Scientist: The target is an OmpA-like domain-containing protein from Alphaproteobacteria, with this sequence: MRAALAAEMAVPLDRTFSLRQVRSIREVRELSPVIELSAITFPSGSAAIQPDQSRELAILGTAIKDLIVERPGEVFLIEGYTDAVGAAGYNLALSDRRAETVALALTQYFDVPPANLVTQGYGESLLKVQTLEAEQANRRATVRNITQLLC

The starting design is a 90-residue minibinder: HPRKLLLIVQKLKDPGEEPAEILADSLEEVIEFLKSLINPEPGIKLTEEEVEEIIERVKKFVEENENEKGPQQLKYYDEEKGVAFSLILL

Predicted starting complex, target first:
């Protein structure tokens, strides 16, 4: 986990990068890869981090804190998602809450400053598993290091 | 150096449609991108009214926060039109 996050942070981006070259979420995500193995998953309809996710959260929190100690300006985007069950507006709000809950846990339990974290919900727009049914793999929050996009 | 802007736009009534997302070097580039969503190729389409409302909110947010340190984020959801956007000032 820590090595994967460090590798993500070390990958340089093309300095000629422009607005016209980055128009889809796929292109942005390919330039700022996310490590799905660090995903936090959730029960249906819930943004609460369950006890069985404590290990995944601790791995993320420890790695993020260690990187911020070395590089205090690093910025991490926490992305929330839902499966396809339910109304899209409800799912957008739920996905925002999932991202926010993870950010809060990182701040409260791993001393990650709020200034290093940004949250974004995507609702059911970006399914990991392509199904319209309830699916735990889609009910997730992930972390992306976006620091290299800032320069 | 100028702060970068990450804009994310989603149409909630088209759940299979990918969000429109841009990383911009200026507010002007964000506005140009938003206007392009009126006649996109391909992707999320917005009405002129939707674009104008987003532009107004984005301008106000950037003006209010341009001198703050660290990331700031505006999140907005229009349930009636099924349009959501987020702007992250980085």
């Amino acid at each position: 986990m820590r090595a994967a996050l460090a590798a993500e942070m070390a990958v340089p981006l093309d300095r000629t990068f422009s607005l016209r070259q980055v128009r889809s979420i796929r292109e942005v995500r390919e330039l700022s890869p996310v490590i799905e193995l660090s995903a936090i998953t959730f029960p249906s309809g819930s943004a609460a981090i369950q006890p069985d996710q404590s290990r995944e959260l601790a791995i993320l929190g420890t790695a993020i804190k260690d990187l911020i100690v070395e590089r205090p300006g690093e910025v991490f985007l926490i992305e929330g998602y839902t499966d396809a069950v339910g109304a899209a507006g409800y799912n957008l709000a739920l996905s925002d809450r999932r991202a926010e809950t993870v950010a809060l846990a990182l701040t409260q339990y791993f001393d990650v400053p709020p200034a290093n974290l940004v949250t974004q919900g995507y609702g059911e727009s970006l399914l990991k598993v392509q199904t319209l049914e309830a699916e735990q793999a889609n009910r997730r929050a992930t972390v992306r290091n976006i620091t290299q996009l800032l320069c | 150096h100028p702060r970068k802007l990450l804009l994310i736009v989603q149409k909630l009534k088209d759940p299979g449609e990918e969000p429109a997302e841009i990383l911009a070097d200026s507010l002007e580039e964000v506005i140009e991108f938003l206007k392009s969503l009126i006649n996109p190729e391909p992707g999320i389409k917005l009405t002129e009214e939707e674009v104008e409302e987003i532009i107004e909110r984005v301008k106000k947010f950037v003006e209010e926060n341009e001198n703050e340190k660290g990331p700031q984020q505006l999140k907005y959801y229009d349930e009636e039109k099924g349009v959501a956007f987020s702007l992250i000032l980085l």

Where does it sit?

Colleague: Its sheet meets the target stretch from Val118 to Tyr122, with hydrogen bonds from binder Gln10, Gln73, Lys75 and Ser86. Lys75 also forms salt bridges with target Asp96 and Glu100. Binder Lys4, Leu23 and Leu90 lie against the target's C-terminal leucines. All structures and binding outcomes here are computed, not measured.

Scientist: Give a verdict on A24Y with I88R: is predicted binding tighter, looser or the same?

Colleague: Much looser, with no reliable placement of the binder. Binder Ala24, in strand 2, has no steady target contact, while Ile88, in strand 4, rests on target Val118. Putting arginine's charge against that nonpolar side chain is a plausible cause, though the bulky tyrosine may contribute.

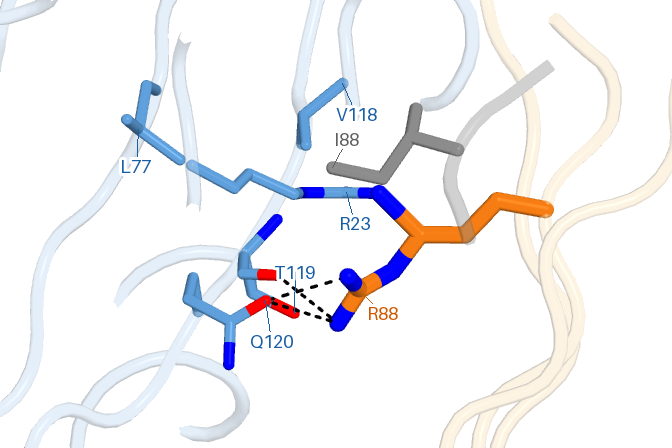
I88R near target Val118, Thr119 and Gln120, with the old side chain gray, the new one orange and target residues blue. These views use one predicted model apiece and draw its polar contacts as dashes; the description keeps to bonds found in a majority of the models.

Scientist: How would K4R with L90R change the interaction?

Colleague: It is predicted to weaken it greatly, leaving the binder's position uncertain. Both are binder loop positions: Lys4 touches target Leu150, and Leu90 touches Ile146 and Leu150. K4R keeps its charge, whereas L90R brings a new one to a hydrophobic patch, making it the likelier culprit.

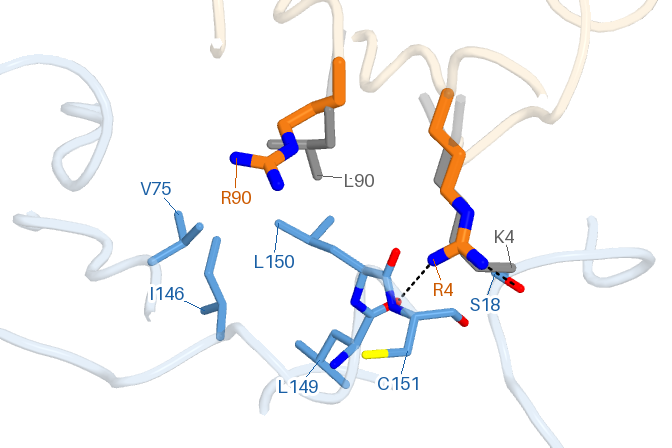
K4R and L90R near target Ile146, Leu149, Leu150 and Cys151.

Scientist: Is the I8H, E29L variant predicted to bind more strongly?

Colleague: No, far more weakly, and no dependable complex emerges. Binder Ile8, in strand 1, sits against target Gln120 and Tyr122, where a polar histidine ring may fit poorly. Binder Glu29, in helix 1, only grazes target Leu19, but its substitution can't be cleared.

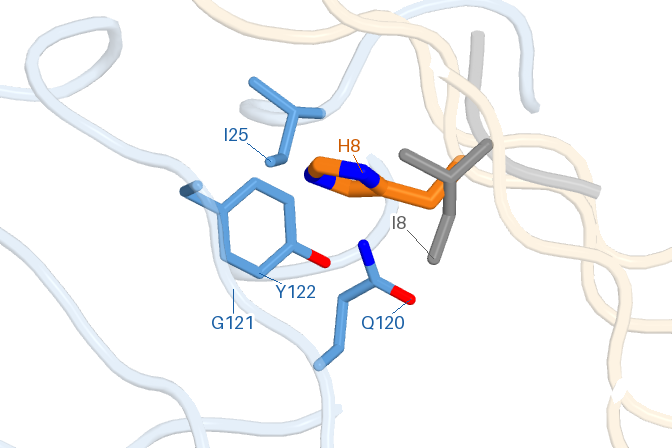
I8H, overlaid on the earlier pose, near target Gln120, Gly121 and Tyr122.

Scientist: Does P19V with Y77H show enhanced predicted affinity?

Colleague: No, it is greatly diminished, with no trustworthy binding arrangement. Binder Pro19, in a loop, nestles against target Ile25, Tyr122, Ser125 and Leu126. Valine is also nonpolar but lacks the ring that restrains the backbone. Binder Tyr77, in strand 3, brushes target Gly89 and Leu92, so either loss could matter.

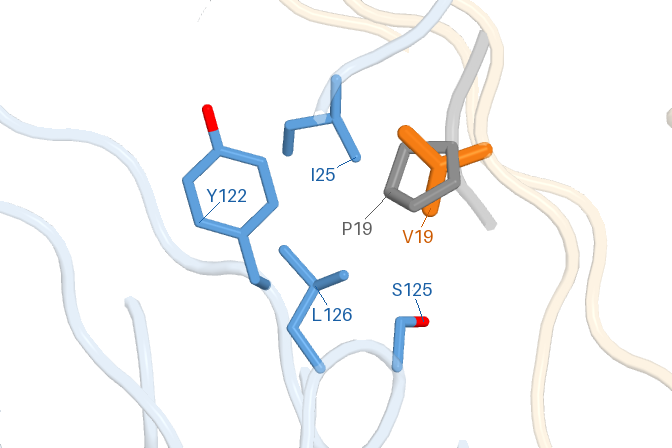
P19V, overlaid on the earlier pose, near target Ile25, Tyr122, Ser125 and Leu126.

Scientist: Do E18P and E21I leave binding unchanged?

Colleague: No, predicted binding goes up, and this becomes the working design. Binder Glu18, in a loop, gives up a salt bridge with target Arg26, and Glu21, in strand 2, a hydrogen bond with Tyr122. Both also lose contact with target Ile25. In the shifted pose, the proline just skims target Thr16, Ser125 and Leu126, and the isoleucine Phe17. Shedding charge beside nonpolar Ile25 may help, but these faint contacts don't explain the gain.

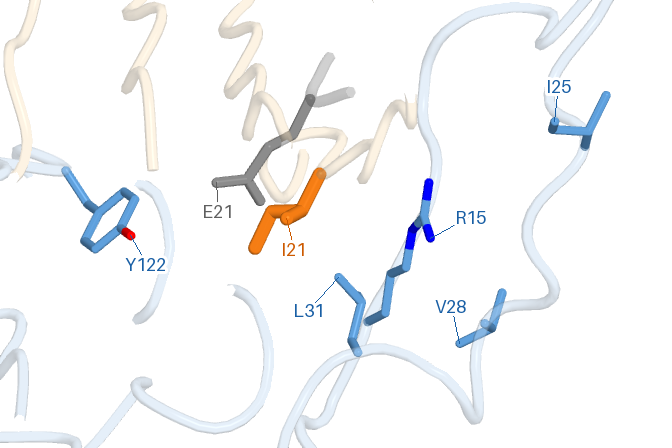
E21I near target Ile25, Val28, Leu31 and Tyr122.

Scientist: How does L23H with K75D look for binding?

Colleague: Very poor. Predicted binding deteriorates sharply, and the binder has no convincing position. Binder Lys75, in strand 3, pairs with target Asp96, so aspartate would turn attraction into repulsion. Histidine also replaces binder Leu23, a strand 2 hydrophobic partner for target Leu149. Either could do the damage.

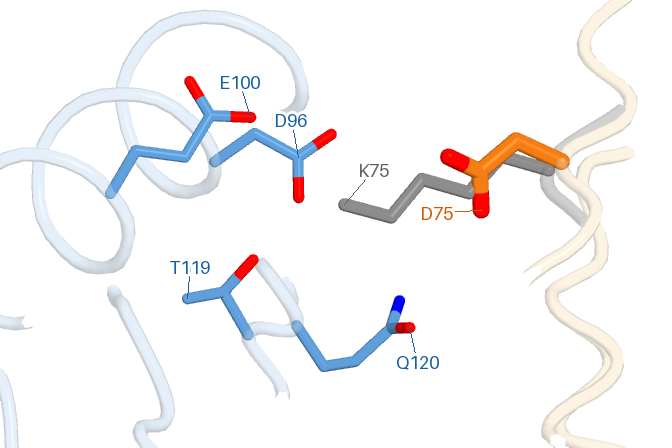
K75D, overlaid on the earlier pose, near target Asp96, Glu100 and Thr119.

Scientist: What's the verdict on P19D with E32L?

Colleague: Much looser, by prediction. Binder Pro19 lies against target Tyr122 and Leu126, whereas aspartate keeps no steady contact, and the pose shifts. Binder position 32, in helix 1, has no lasting contact before or after. That points toward the proline, whose nonpolar ring suits those neighbors better than a charge does.

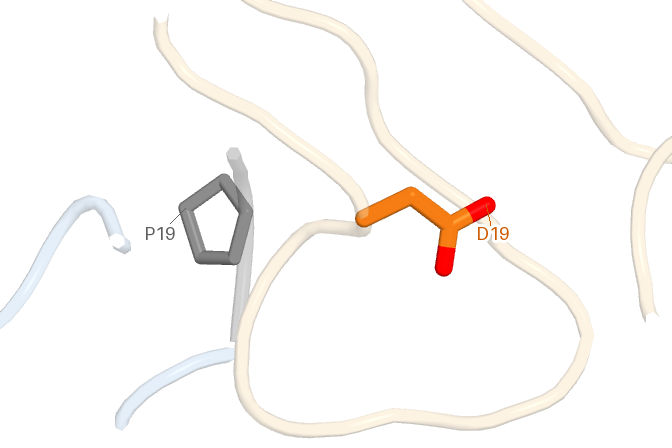
P19D, with the old binder overlaid on the new pose and no target residue close enough to draw.

Scientist: How would L23K with Q73L change the interaction?

Colleague: It is expected to weaken it substantially. Binder Lys23 still reaches target Leu149, though it brings a charge there. Binder Gln73, in strand 3, hydrogen-bonds to target Gln120 and the Thr119 backbone. Leucine can't make those bonds and only brushes Thr119, which seems the more direct explanation.

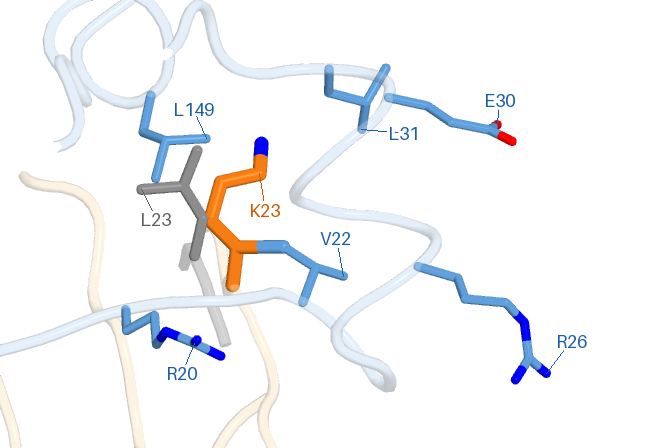
L23K near target Arg26, Leu31 and Leu149.

Scientist: Is the L23I, I88T variant predicted to bind more strongly?

Colleague: No, it appears comparable, so the working design stays. Binder Ile23 touches target Leu150 as well as Leu149, and Thr88, branched like isoleucine, keeps the contact with target Val118. As the pose shifts, binder Gln73 loses its bond to target Gln120 and binder Leu90 leaves Leu149, so neither contact looks indispensable alone.

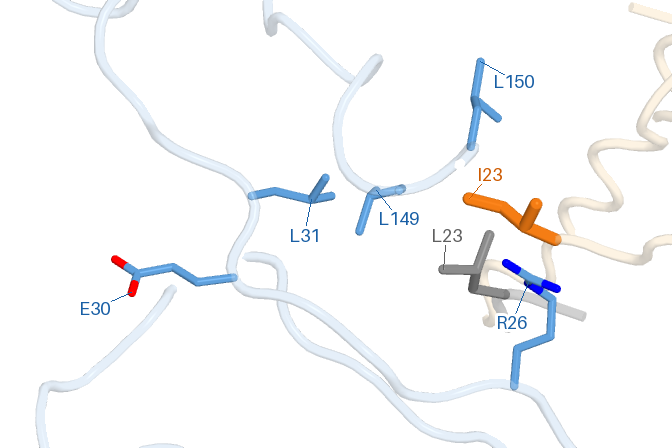
L23I near target Leu31, Leu149 and Leu150.

Scientist: Does K4R with D14E show enhanced affinity over the working design?

Colleague: Yes, enhanced in the prediction, and both substitutions carry forward. Binder Arg4 keeps lysine's contact with target Cys151 and adds a hydrogen bond to the Leu149 backbone, a job its guanidinium group suits. Binder loop position 14 makes no steady contact either way, so arginine is the likelier contributor. The pose also shifts, bringing binder Ile21 against target Val28.

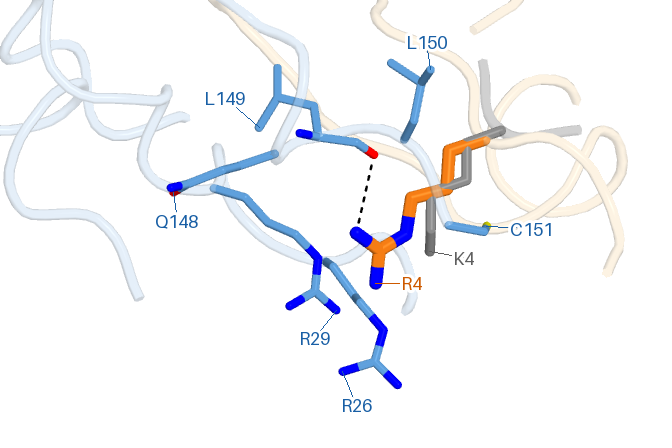
K4R near target Gln148, Leu149, Leu150 and Cys151.

Scientist: Do L12F and L90V leave binding unchanged?

Colleague: No, predicted binding goes down steeply. In a binder loop, Phe12 makes fuller contact than leucine with target Ala88 and Leu92 and adds Gly89, but binder Pro15 and Tyr77 lose their contacts in that area. The larger ring may displace them. Meanwhile, the shorter binder Val90 keeps target Leu150 but loses Leu149.

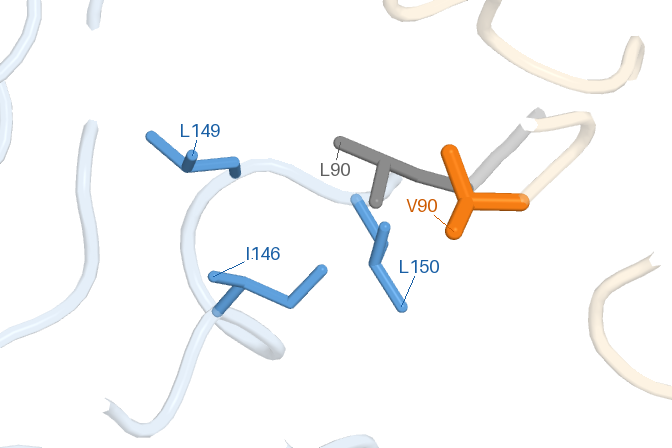
L90V near target Ile146, Leu149 and Leu150.

Scientist: How does Y77S with L90V look?

Colleague: Very poor, with a large predicted drop. Binder Tyr77 covers target Gly89 and Leu92 in the working design, and little serine makes no steady contact. Binder Val90 again retains only target Leu150. Both variants carrying L90V fall, which casts suspicion on it, but both also disturb the contacts around target Gly89.

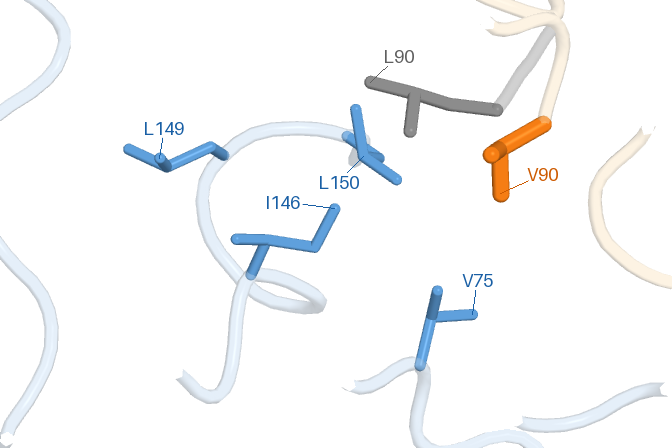
L90V near target Val75, Ile146, Leu149 and Leu150.

Scientist: Give a verdict on E29A with L37M.

Colleague: Tighter, as modelled, so this is the new working design. Both lie in binder helix 1. Glu29 grazes target Ile25, while alanine grazes Gln21 and Val22. Leu37 brushes target Phe17, while methionine has no steady contact. Such light contacts explain little. The gain may come from the shifted pose, which sets binder Leu12 against target Ala88 and binder Pro19 against Ser125.

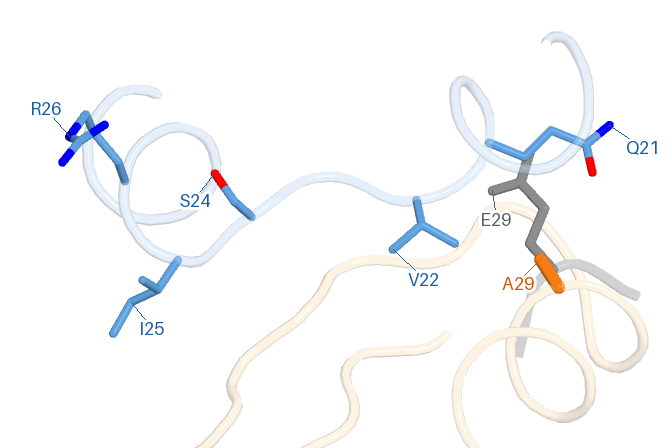
E29A near target Gln21, Val22 and Ile25.

Scientist: How would R4K with E28D change the interaction?

Colleague: It is predicted to weaken it. Binder Lys4 still touches target Cys151 but loses the hydrogen bond to the Leu149 backbone. It also escapes a like-charge approach to target Arg23, apparently without making up the loss. Binder position 28, in helix 1, has no steady contact either way, so the result again suggests a preference for Arg4.

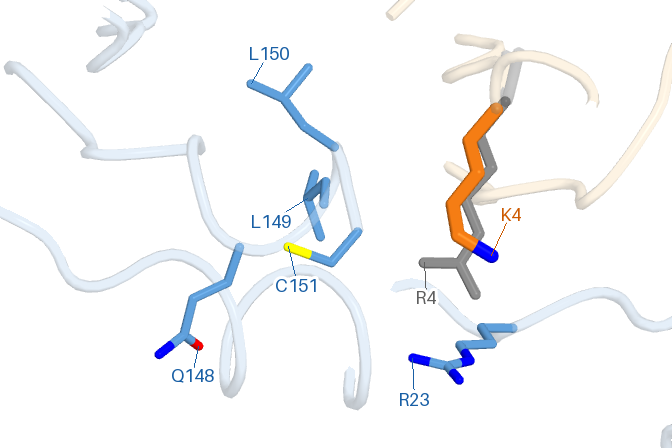
R4K near target Arg23, Leu149 and Cys151.

Scientist: Is the I8T, I22D variant predicted to bind more strongly?

Colleague: No, much more weakly, and its placement becomes unreliable. Binder Ile8 rests on target Gln120 and Tyr122, and binder Ile22, in strand 2, on target Val22. Both substitutions put polar groups into nonpolar contacts, and their effects can't be separated.

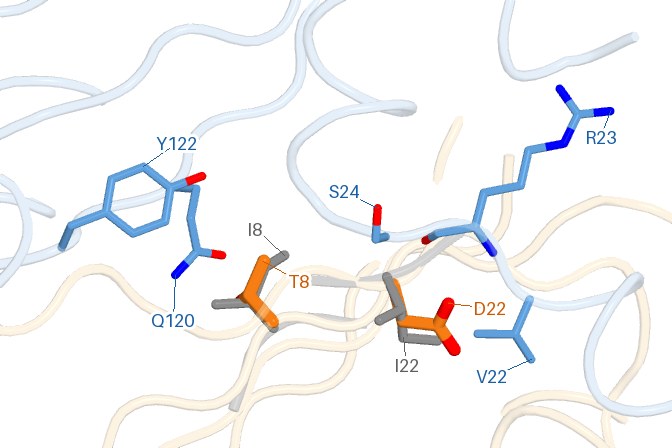
I8T and I22D, overlaid on the earlier pose, near target Val22, Gln120 and Tyr122.

Scientist: Does R4K with I21P show enhanced predicted affinity?

Colleague: No, it is heavily diminished. Binder Lys4 touches target Leu149 and Leu150 but again lacks the hydrogen bond. Binder Pro21 keeps what isoleucine has in the working design: a backbone bond with target Ile25 and contact with Ile25 and Tyr122. Yet binder Leu6 loses target Val28, and binder Ile8 loses Tyr122. The drop exceeds that of the previous R4K variant, so proline may be distorting the strand.

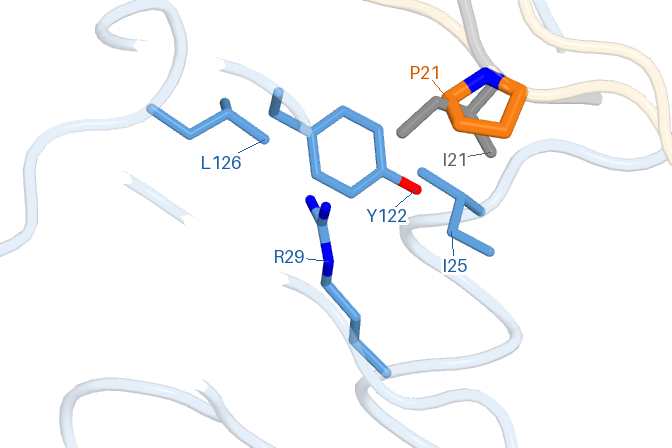
I21P near target Ile25, Tyr122 and Leu126.

Scientist: Do Q10F and P71F leave binding unchanged?

Colleague: No, predicted binding falls a long way, and no credible complex forms. Binder Gln10, in strand 1, hydrogen-bonds to the target Gly121 backbone and leans on Tyr122. Phenylalanine's side chain can't make that bond. A second phenylalanine may crowd the spot where binder Pro71, in a loop, meets target Val118.

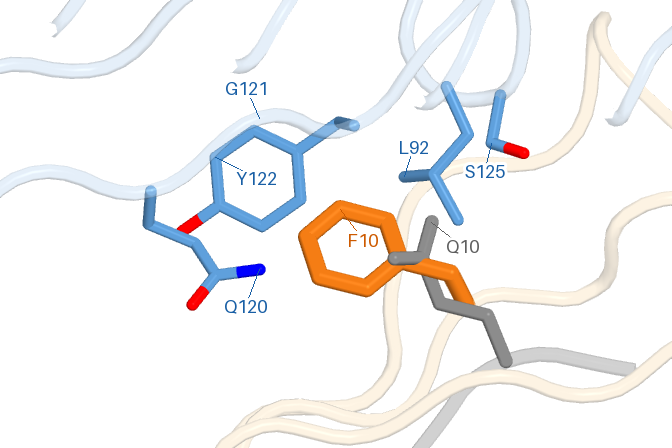
Q10F, overlaid on the earlier pose, near target Gln120, Gly121 and Tyr122.

Scientist: Which design comes out best overall?

Colleague: The one carrying K4R, D14E, E18P, E21I, E29A and L37M. Its modelled interface is confident, and its predicted binding is far better than the starting design's. Its sequence is: HPRRLLLIVQKLKEPGEPPAIILADSLEAVIEFLKSMINPEPGIKLTEEEVEEIIERVKKFVEENENEKGPQQLKYYDEEKGVAFSLILL

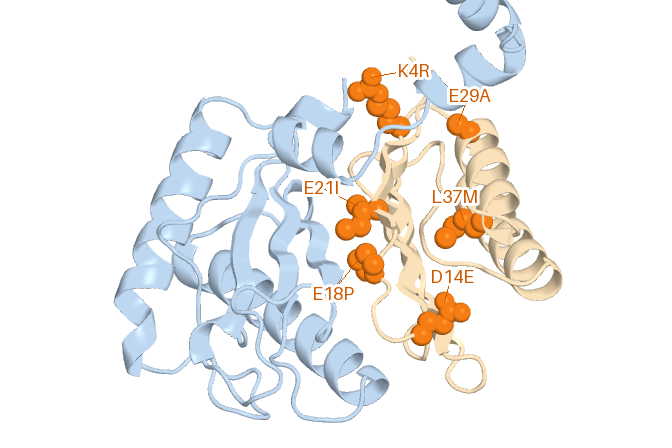
The final complex, with the target pale blue, the binder pale orange and side chains that differ from the start as orange spheres.

Scientist: So what does this target want from a binder?

Colleague: The predictions favor polar partners along its central strand: binder Gln10 for the Gly121 backbone, Gln73 and Ser86 for Thr119 or Gln120, and a positive Lys75 for Asp96 and Glu100. They also favor binder Arg4 for the target's Leu149 backbone.

Around those, they favor nonpolar side chains: binder Ile8, Pro19 and Ile21 near target Tyr122 and Leu126, Ile22 on Val22, Pro71 and Ile88 on Val118, and Leu23 and Leu90 at the C-terminal leucines. Isoleucine at 23 with threonine at 88 is tolerated. In the final model, binder Ile21, Leu23 and Asp25 also form backbone hydrogen bonds with target Ile25, Arg23 and Gln21, respectively.

The predictions argue against adding charge to the nonpolar contacts, reversing the charge of binder Lys75, replacing its hydrogen-bonding glutamines with hydrophobic residues, shrinking Tyr77 or Leu90, enlarging Leu12, or putting proline at 21. Since every variant pairs two substitutions, each of these preferences remains an inference.